# A helical minibinder on a CheY-like chemotaxis protein

The target is a CheY-like chemotaxis protein from Flavobacterium, or possibly one domain of it: MLYRNILLIDDDREDAELFMEAVDQLNKNILLRWESSPQTALEELRGSDKLPELIFLDYNMPRINGLELLVSLKNDARLKDIPVVMISTPSADFMKSKIGQHNILAYISKPNSFGELLSQLDSLLQP

The starting design is a 71-residue minibinder: SAREHFMRKAFRMFKGDPSPYKVRIFASLVRKRYGTRAGQAASVRVFIAIAEQQGDYALAAAARELLKKIQ

Backbone model:
């Protein structure tokens, strides 16, 4: 299945801008939205008639961390089946332990290069 | 500064890769973030300084060629 409507939830504008550029470079006719506020993202998802087909969720966010948001999504009957890719920085062992308790599509580490970012996204967004 | 922070992050993502393709992607990032030619040039100068400080002279040289096209 080709993902065409994707939501990125990441409070770091600069990481989001790099992510958005990488999606643009893939040239896969992807409609990408970025939400910098996890609380706003959750409110919009709960109130929206049209849901994204895939959510990329940054774990390390200060107001509502990514795990708290993931739990909220998985406890909502409308939202629980949307595939989620968790994106994280260091503390991979802790993250693997927590993610293993929740049904997600994938866990990826934030990349160390733009080429790595492109490769990760190309793999995840394969037709 | 916000400019310095973004250019350090961009350097980390593009370091070691002076290819024309990657430099065009960096240029796209700069154009999208900084709407004026003056702002773009200022950011590319910061990027050049960072690349030189880190010893990535090939990337610095490629960014200097980009700077000529902006100015």
């Amino acid at each position: 299945m080709l993902y065409r409507n994707i939501l990125l939830i990441d409070d770091d504008r600069e990481d989001a801008e790099l992510f958005m550029e990488a999606v643009d470079q893939l040239n896969k006719n992807i409609l990408l939205r970025w939400e910098s506020s996890p609380q706003t993202a959750l409110e919009e998802l709960r109130g929206s008639d049209k849901l994204p087909e895939l959510i990329f969720l940054d774990y390390n966010m200060p107001r509502i961390n990514g795990l708290e948001l993931l739990v909220s999504l998985k406890n909502d009957a409308r939202l629980k089946d949307i595939p989620v890719v968790m994106i994280s920085t260091p503390s991979a062992d802790f993250m693997k332990s927590k993610i293993g308790q929740h049904n997600i599509l994938a866990y990826i580490s934030k990349p160390n290069s733009f080429g790595e970012l492109l490769s990760q996204l190309d793999s995840l967004l394969q037709p | 500064s916000a400019r310095e922070h973004f250019m350090r992050k961009a350097f980390r993502m593009f370091k070691g890769d002076p290819s024309p393709y990657k430099v065009r992607i960096f240029a796209s990032l700069v154009r999208k973030r900084y709407g004026t030619r003056a702002g773009q040039a200022a950011s590319v100068r910061v990027f050049i300084a960072i690349a030189e400080q880190q010893g990535d002279y090939a990337l610095a040289a490629a960014a200097r060629e980009l700077l000529k096209k902006i100015q």

The site centres on a strongly acidic stretch of the target, running from Asp12 into a helix that presents Arg13, Glu14, Asp15, Glu17, Leu18, Glu21, Asp24 and Gln25. Alongside it, the target's Pro111 to Ser113 loop leads into another helix at Phe114. Leu18 and Phe114 form a hydrophobic patch amid the charges, and the binder meets this surface with its first two helices.

All structures and binding outcomes here are computational estimates, and none has been measured. Each design makes one swap in the current lead, which at first is the starting design.

## Around the target's Glu21 and Leu18

Tyrosine in place of the binder's Ser28 is predicted to be deleterious. The serine, on the second helix, hydrogen-bonds to the target's Glu21, whereas the tyrosine design cannot be placed reliably on the target. Tyrosine also has a hydroxyl, but carries it at the end of a bulky ring, probably too far out to reproduce that bond.

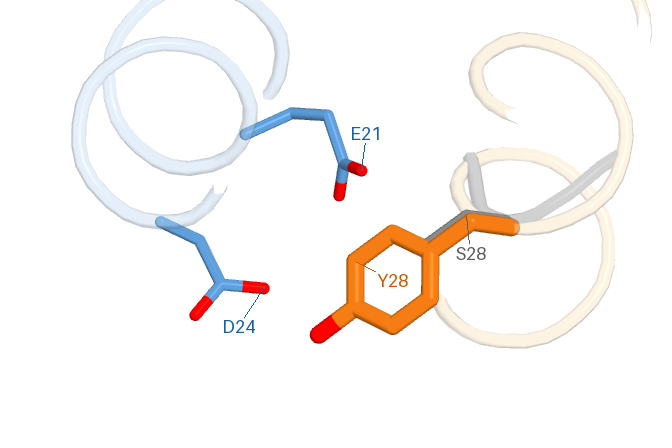
Tyrosine (orange) in place of Ser28 (gray), overlaid on the earlier design's pose, with the target's Glu21 and Asp24 in blue. Dashes in these pictures mark polar contacts in a single prediction; the text goes by what most predictions agree on, which may be fewer bonds.

With leucine in place of Met13, on the first helix, the design is expected to be a weaker binder. Methionine lies against the target's Leu18, Ser113, Phe114 and Leu117, and its backbone hydrogen-bonds to the backbone of Phe114. With leucine the binding mode becomes uncertain. Both residues are hydrophobic, so the shorter, branched shape is the likely difficulty.

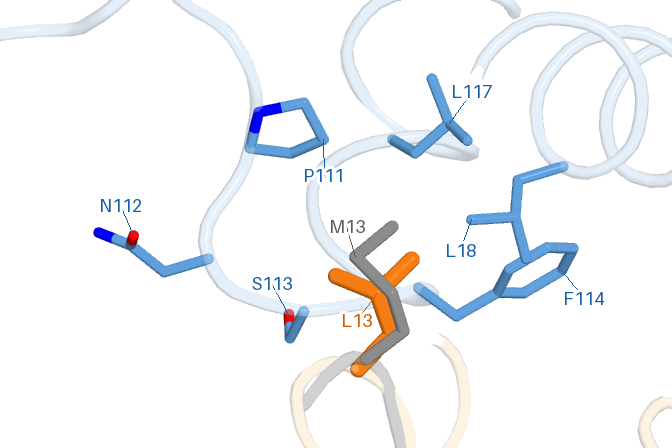
Leucine in place of Met13, with the target's Leu18, Pro111 to Phe114, and Leu117.

Phenylalanine in place of Leu29 gives a large predicted loss. This second-helix leucine rests on the target's Leu18 and Glu21, and the new design has no well-defined docking. A rigid ring may need more room than there is between the helices.

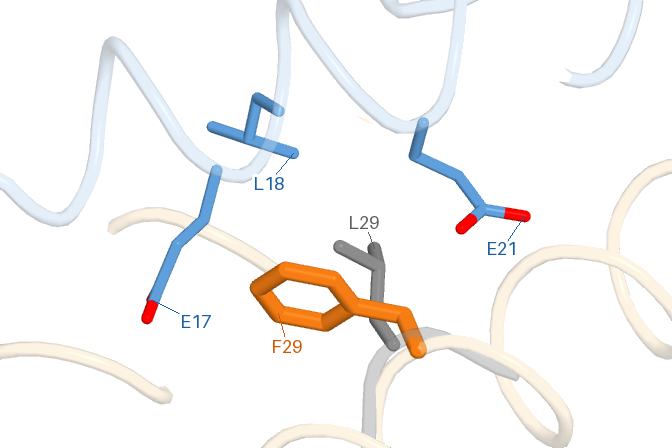
Phenylalanine in place of Leu29, superposed on the earlier pose, with the target's Glu17, Leu18 and Glu21.

## The face of the first helix

Isoleucine in place of Ala2 is predicted to destabilize the complex severely. The alanine only grazes the target's Glu14, yet with isoleucine the placement of the whole binder is in doubt. The contacts do not explain this, although a beta-branched residue may suit the start of a helix less well than alanine.

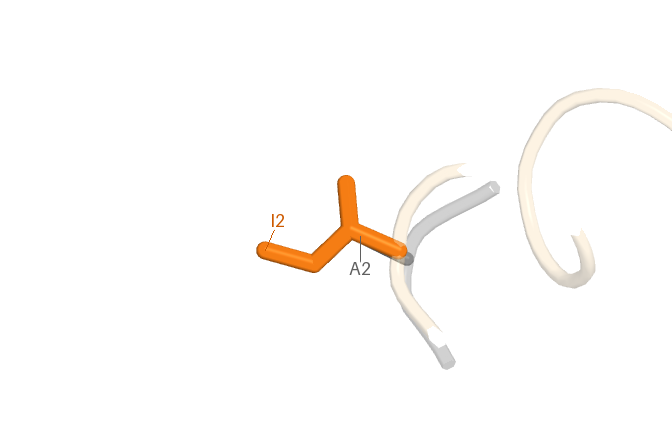
Isoleucine in place of Ala2, with no target residue near enough to be drawn.

Asparagine in place of Met13 is expected to make a much weaker binder. No dependable arrangement replaces methionine's contacts with the target's Leu18, Phe114 and their neighbours. A short, polar amide would offer little to these nonpolar surfaces and would be costly to take out of water.

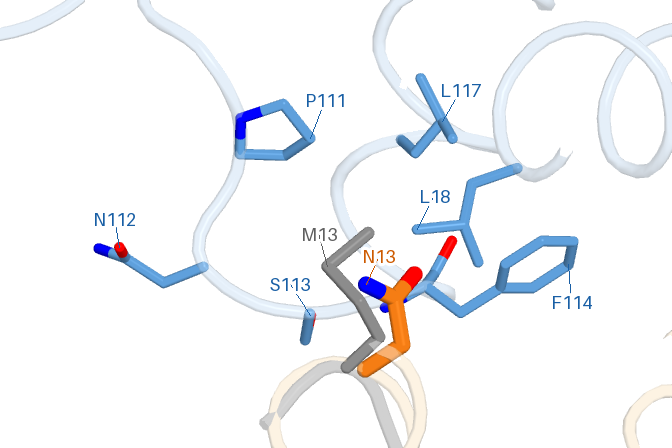
Asparagine in place of Met13, laid over the earlier pose, with the target's Leu18, Pro111 to Phe114, and Leu117.

Leucine in place of the binder's Phe14 brings a predicted loss. The original ring packs against the target's Phe114, while the leucine design finds no convincing fit. Leucine keeps the hydrophobic character but presumably lacks the reach and flat face that suit an aromatic partner.

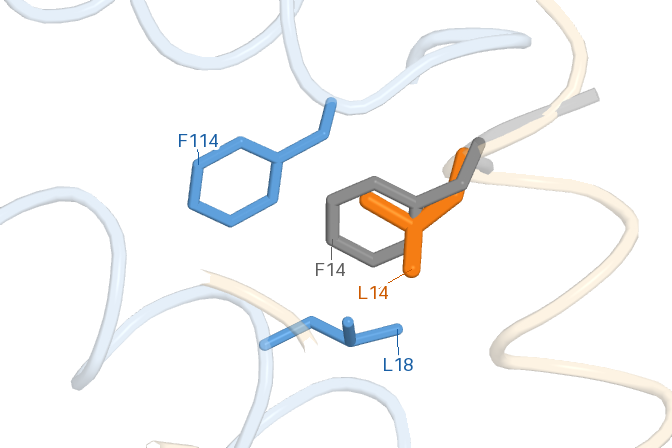
Leucine in place of the binder's Phe14, with the target's Leu18 and Phe114.

Phenylalanine in place of Met13 is predicted to be strongly deleterious. Again the geometry of the complex is unresolved. With branched, polar and aromatic replacements all faring worse, the inference is that the space between the target's Leu18 and Phe114 suits a slender, flexible, nonpolar chain. Such a fit may also hold the two backbones at hydrogen-bonding distance.

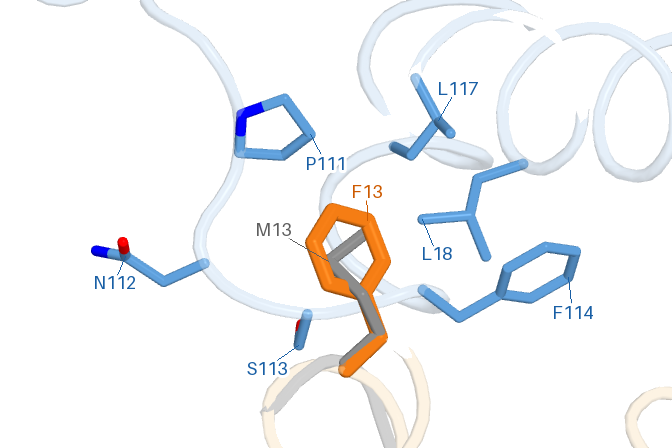
Phenylalanine in place of Met13, with the target's Leu18, Pro111 to Phe114, and Leu117.

For leucine in place of Phe6, the predicted loss is large. The phenylalanine lies against the target's Glu14, and the leucine design has no trustworthy orientation. Glutamate has a nonpolar stem behind its charge, which a broad ring may cover better than leucine does.

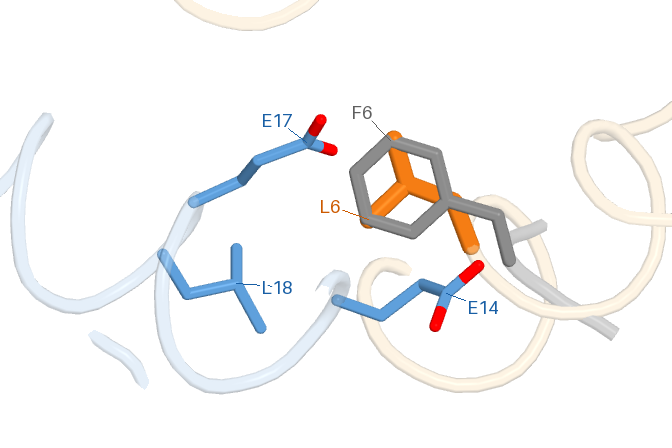
Leucine in place of Phe6, with the target's Glu14, Glu17 and Leu18.

## The rim and the hydrophobic patch

Phenylalanine in place of the binder's Tyr21 is predicted to destabilize the complex. The tyrosine, on the second helix, makes only glancing contact with the target's Gln25 and Leu118. Removing its hydroxyl nevertheless leaves the docking ambiguous. Such light contacts explain little, but this edge position may prefer a polar group.

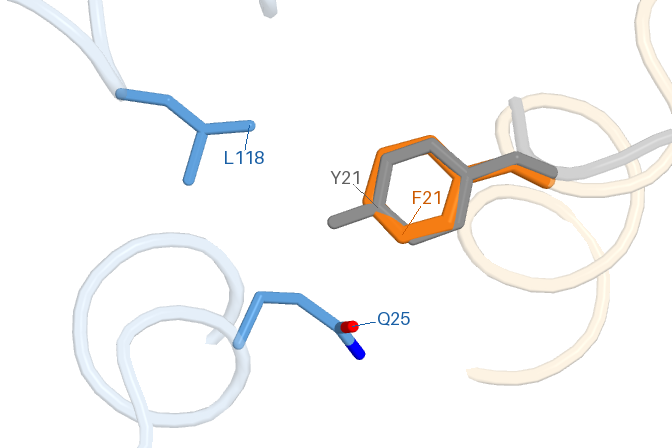
Phenylalanine in place of Tyr21, with the target's Gln25 and Leu118.

Leucine in place of Ala10 gives a large predicted gain. Alanine makes no consistent contact with the target, whereas leucine reaches from the first helix to the target's Leu18. It probably fills vacant space beside a residue that the binder's Lys9, Met13 and Leu29 already touch. Elsewhere, the binder's His5 gains a hydrogen bond to the target's Glu14, and the binder's Lys32 loses its salt bridge to Asp24. This design becomes the current lead, and Leu10 is carried forward.

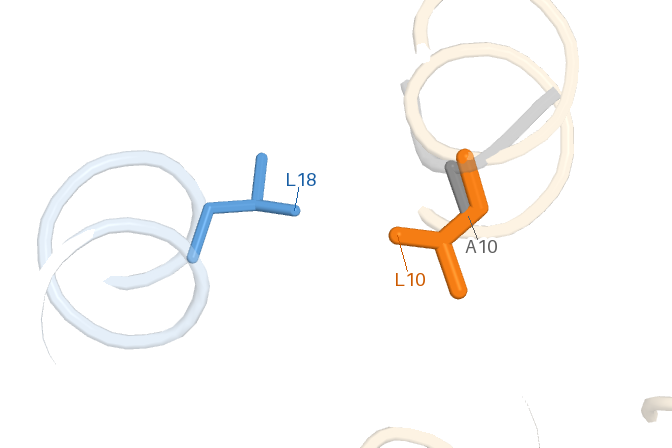
Leucine in place of Ala10, with the target's Leu18.

## Along the acidic helix

Phenylalanine in place of His5 is expected to make a far weaker binder than the current lead. Histidine hydrogen-bonds to the target's Glu14, which a phenyl ring cannot do, and the new design does not settle into a clear position. The carboxylate seems to need a polar partner here.

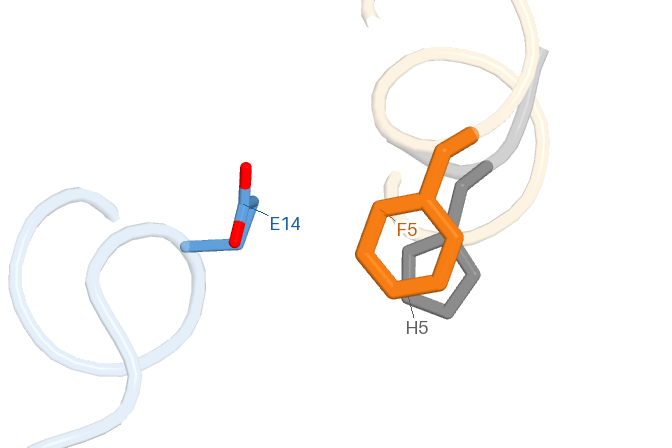
Phenylalanine in place of His5, with the target's Glu14.

Phenylalanine in place of Leu29, now alongside Leu10, is predicted to destabilize the complex greatly. Leucine still contacts the target's Leu18 and Glu21 in the current lead, and the ring still yields no reliable model of the complex. The same result in both backgrounds supports a limit on size or shape at this position.

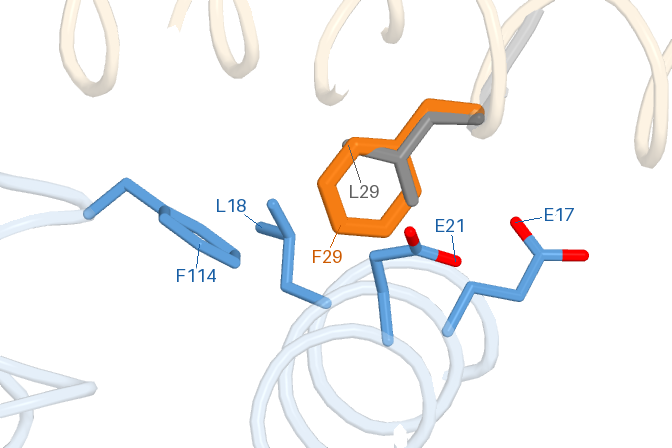
Phenylalanine in place of Leu29, overlaid on the earlier pose, with the target's Glu17, Leu18, Glu21 and Phe114.

Tyrosine in place of Lys32 produces a large predicted loss. This second-helix lysine forms a salt bridge with the target's Glu21, and with tyrosine it is unclear how the binder sits. Trading a flexible cation for a neutral ring likely gives up useful attraction to the acidic surface.

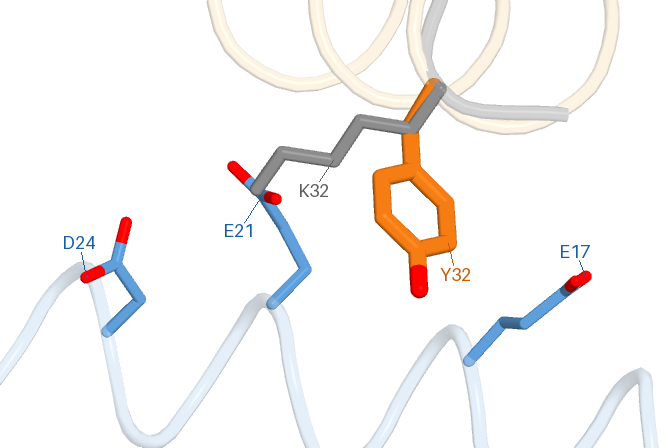
Tyrosine in place of Lys32, superposed on the earlier pose, with the target's Glu17, Glu21 and Asp24.

Lysine in place of Arg33 is predicted to be highly deleterious. Arginine forms a salt bridge with the target's Glu17 and packs against the target's Arg13, despite their like charges. The lysine design keeps the charge but has no secure binding mode. Arginine's flat guanidinium group can both stack on another arginine and bond to a carboxylate, a combination that lysine probably cannot match.

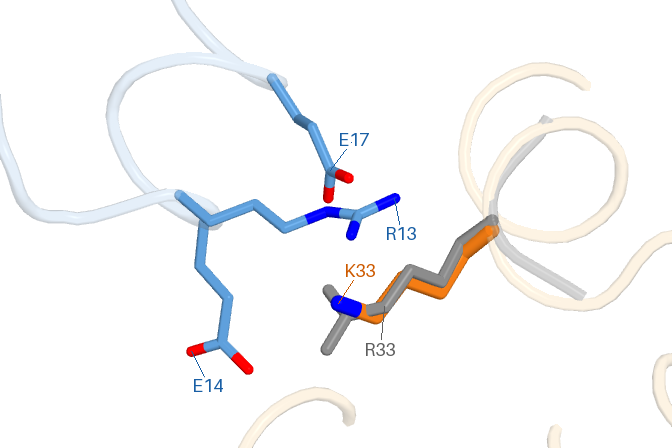
Lysine in place of Arg33, with the target's Arg13, Glu14 and Glu17.

## Beside the target's Gln25 and Glu14

With asparagine in place of Ser28, the design is expected to be a stronger binder. Like serine, asparagine hydrogen-bonds to the target's Glu21, and the binder's Tyr21 now also bonds to the target's Gln25. The amide may meet the carboxylate at a better distance while avoiding the bulk of the tyrosine tried earlier. Asn28 joins Leu10 in the current lead.

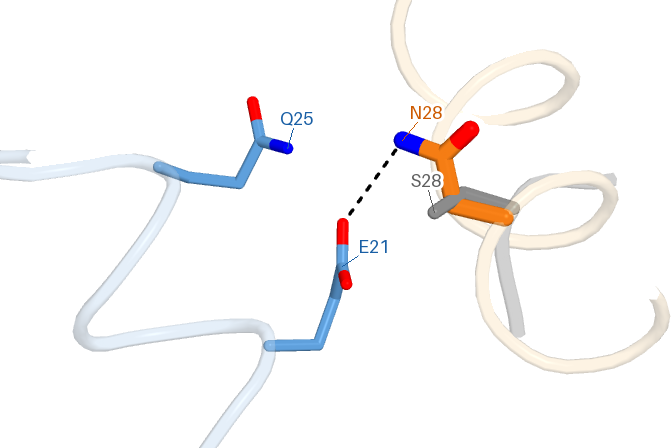
Asparagine in place of Ser28, with the target's Glu21 and Gln25.

Glutamate in place of the binder's Tyr21 is predicted to be beneficial. The swap gives up tyrosine's hydrogen bond to the target's Gln25, and the glutamate has no lasting contact with the target, so the contacts do not account for the gain. A preference for a polar, solvent-facing residue would fit both this result and the earlier loss with phenylalanine. The current lead takes on this swap as well.

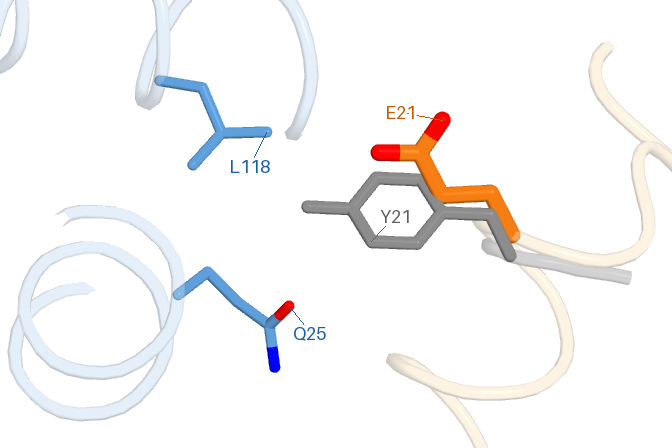
Glutamate in place of the binder's Tyr21, with the target's Gln25 and Leu118.

Glutamate in place of Phe6 gives a large predicted loss. In the current lead, Phe6 packs against the target's Glu14 and shares a hydrogen bond with it that involves the backbone. Glutamate still touches Glu14 but loses that bond and brings two negative charges together. The binder also loses His5's hydrogen bond and Lys9's salt bridge to Glu14, along with Ile25's contact with the target's Glu21. Repulsion is a plausible cause, though the earlier loss with neutral leucine suggests that the ring itself matters too.

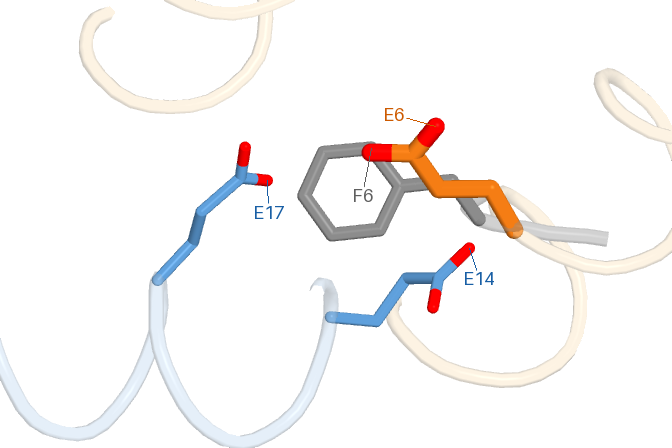
Glutamate in place of Phe6, with the target's Glu14 and Glu17.

## The complex as a whole

The best design overall carries leucine in place of Ala10, glutamate in place of Tyr21 and asparagine in place of Ser28: SAREHFMRKLFRMFKGDPSPEKVRIFANLVRKRYGTRAGQAASVRVFIAIAEQQGDYALAAAARELLKKIQ

It is expected to be a much stronger binder than the starting design, and its interface is modelled with confidence. Here the binder's Lys32 again bridges to both Glu21 and Asp24 of the target, and the binder's Lys22 lies against the target's Phe114.

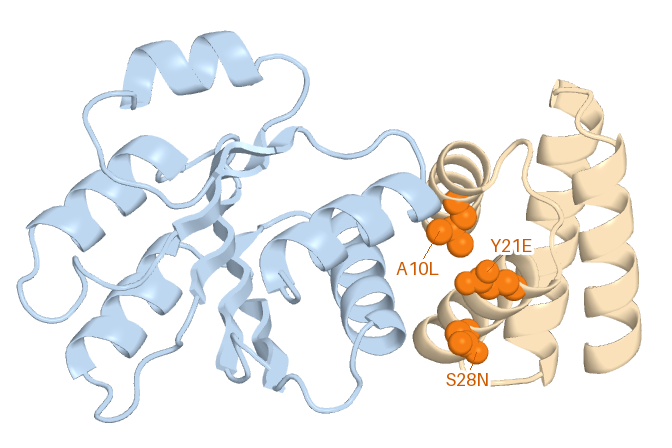
The whole final complex, with the target pale blue, the binder pale orange and the side chains that differ from the start as orange spheres.

## What this target wants from a binder

The predictions favor a closely fitted hydrophobic centre. On the target's Leu18, that means leucines at binder positions 10 and 29, with a flexible methionine at 13 reaching toward the backbone of Phe114. The target's Phe114 also takes an aromatic partner at binder position 14, and is in contact with the binder's Ile25.

Around that centre, they favor cations and hydrogen-bonding groups matched to the acidic surface. The binder's Lys9 meets the target's Asp12, Glu14 and Asp15, while histidine at position 5 and phenylalanine at 6 also engage Glu14. Asparagine at binder position 28 and lysine at 32 pair with the target's Glu21, and position 33 calls for arginine against the target's Glu17 and Arg13. Binder position 21 does best as glutamate, without needing a contact of its own.

The predictions argue against aromatic rings at binder positions 13, 28, 29 and 32, a nonpolar ring at 5, isoleucine at 2, and an acid pressed against the target's Glu14. Even conservative swaps deserve caution, since leucine for Met13, Phe6 or Phe14 and lysine for Arg33 are all predicted to weaken binding.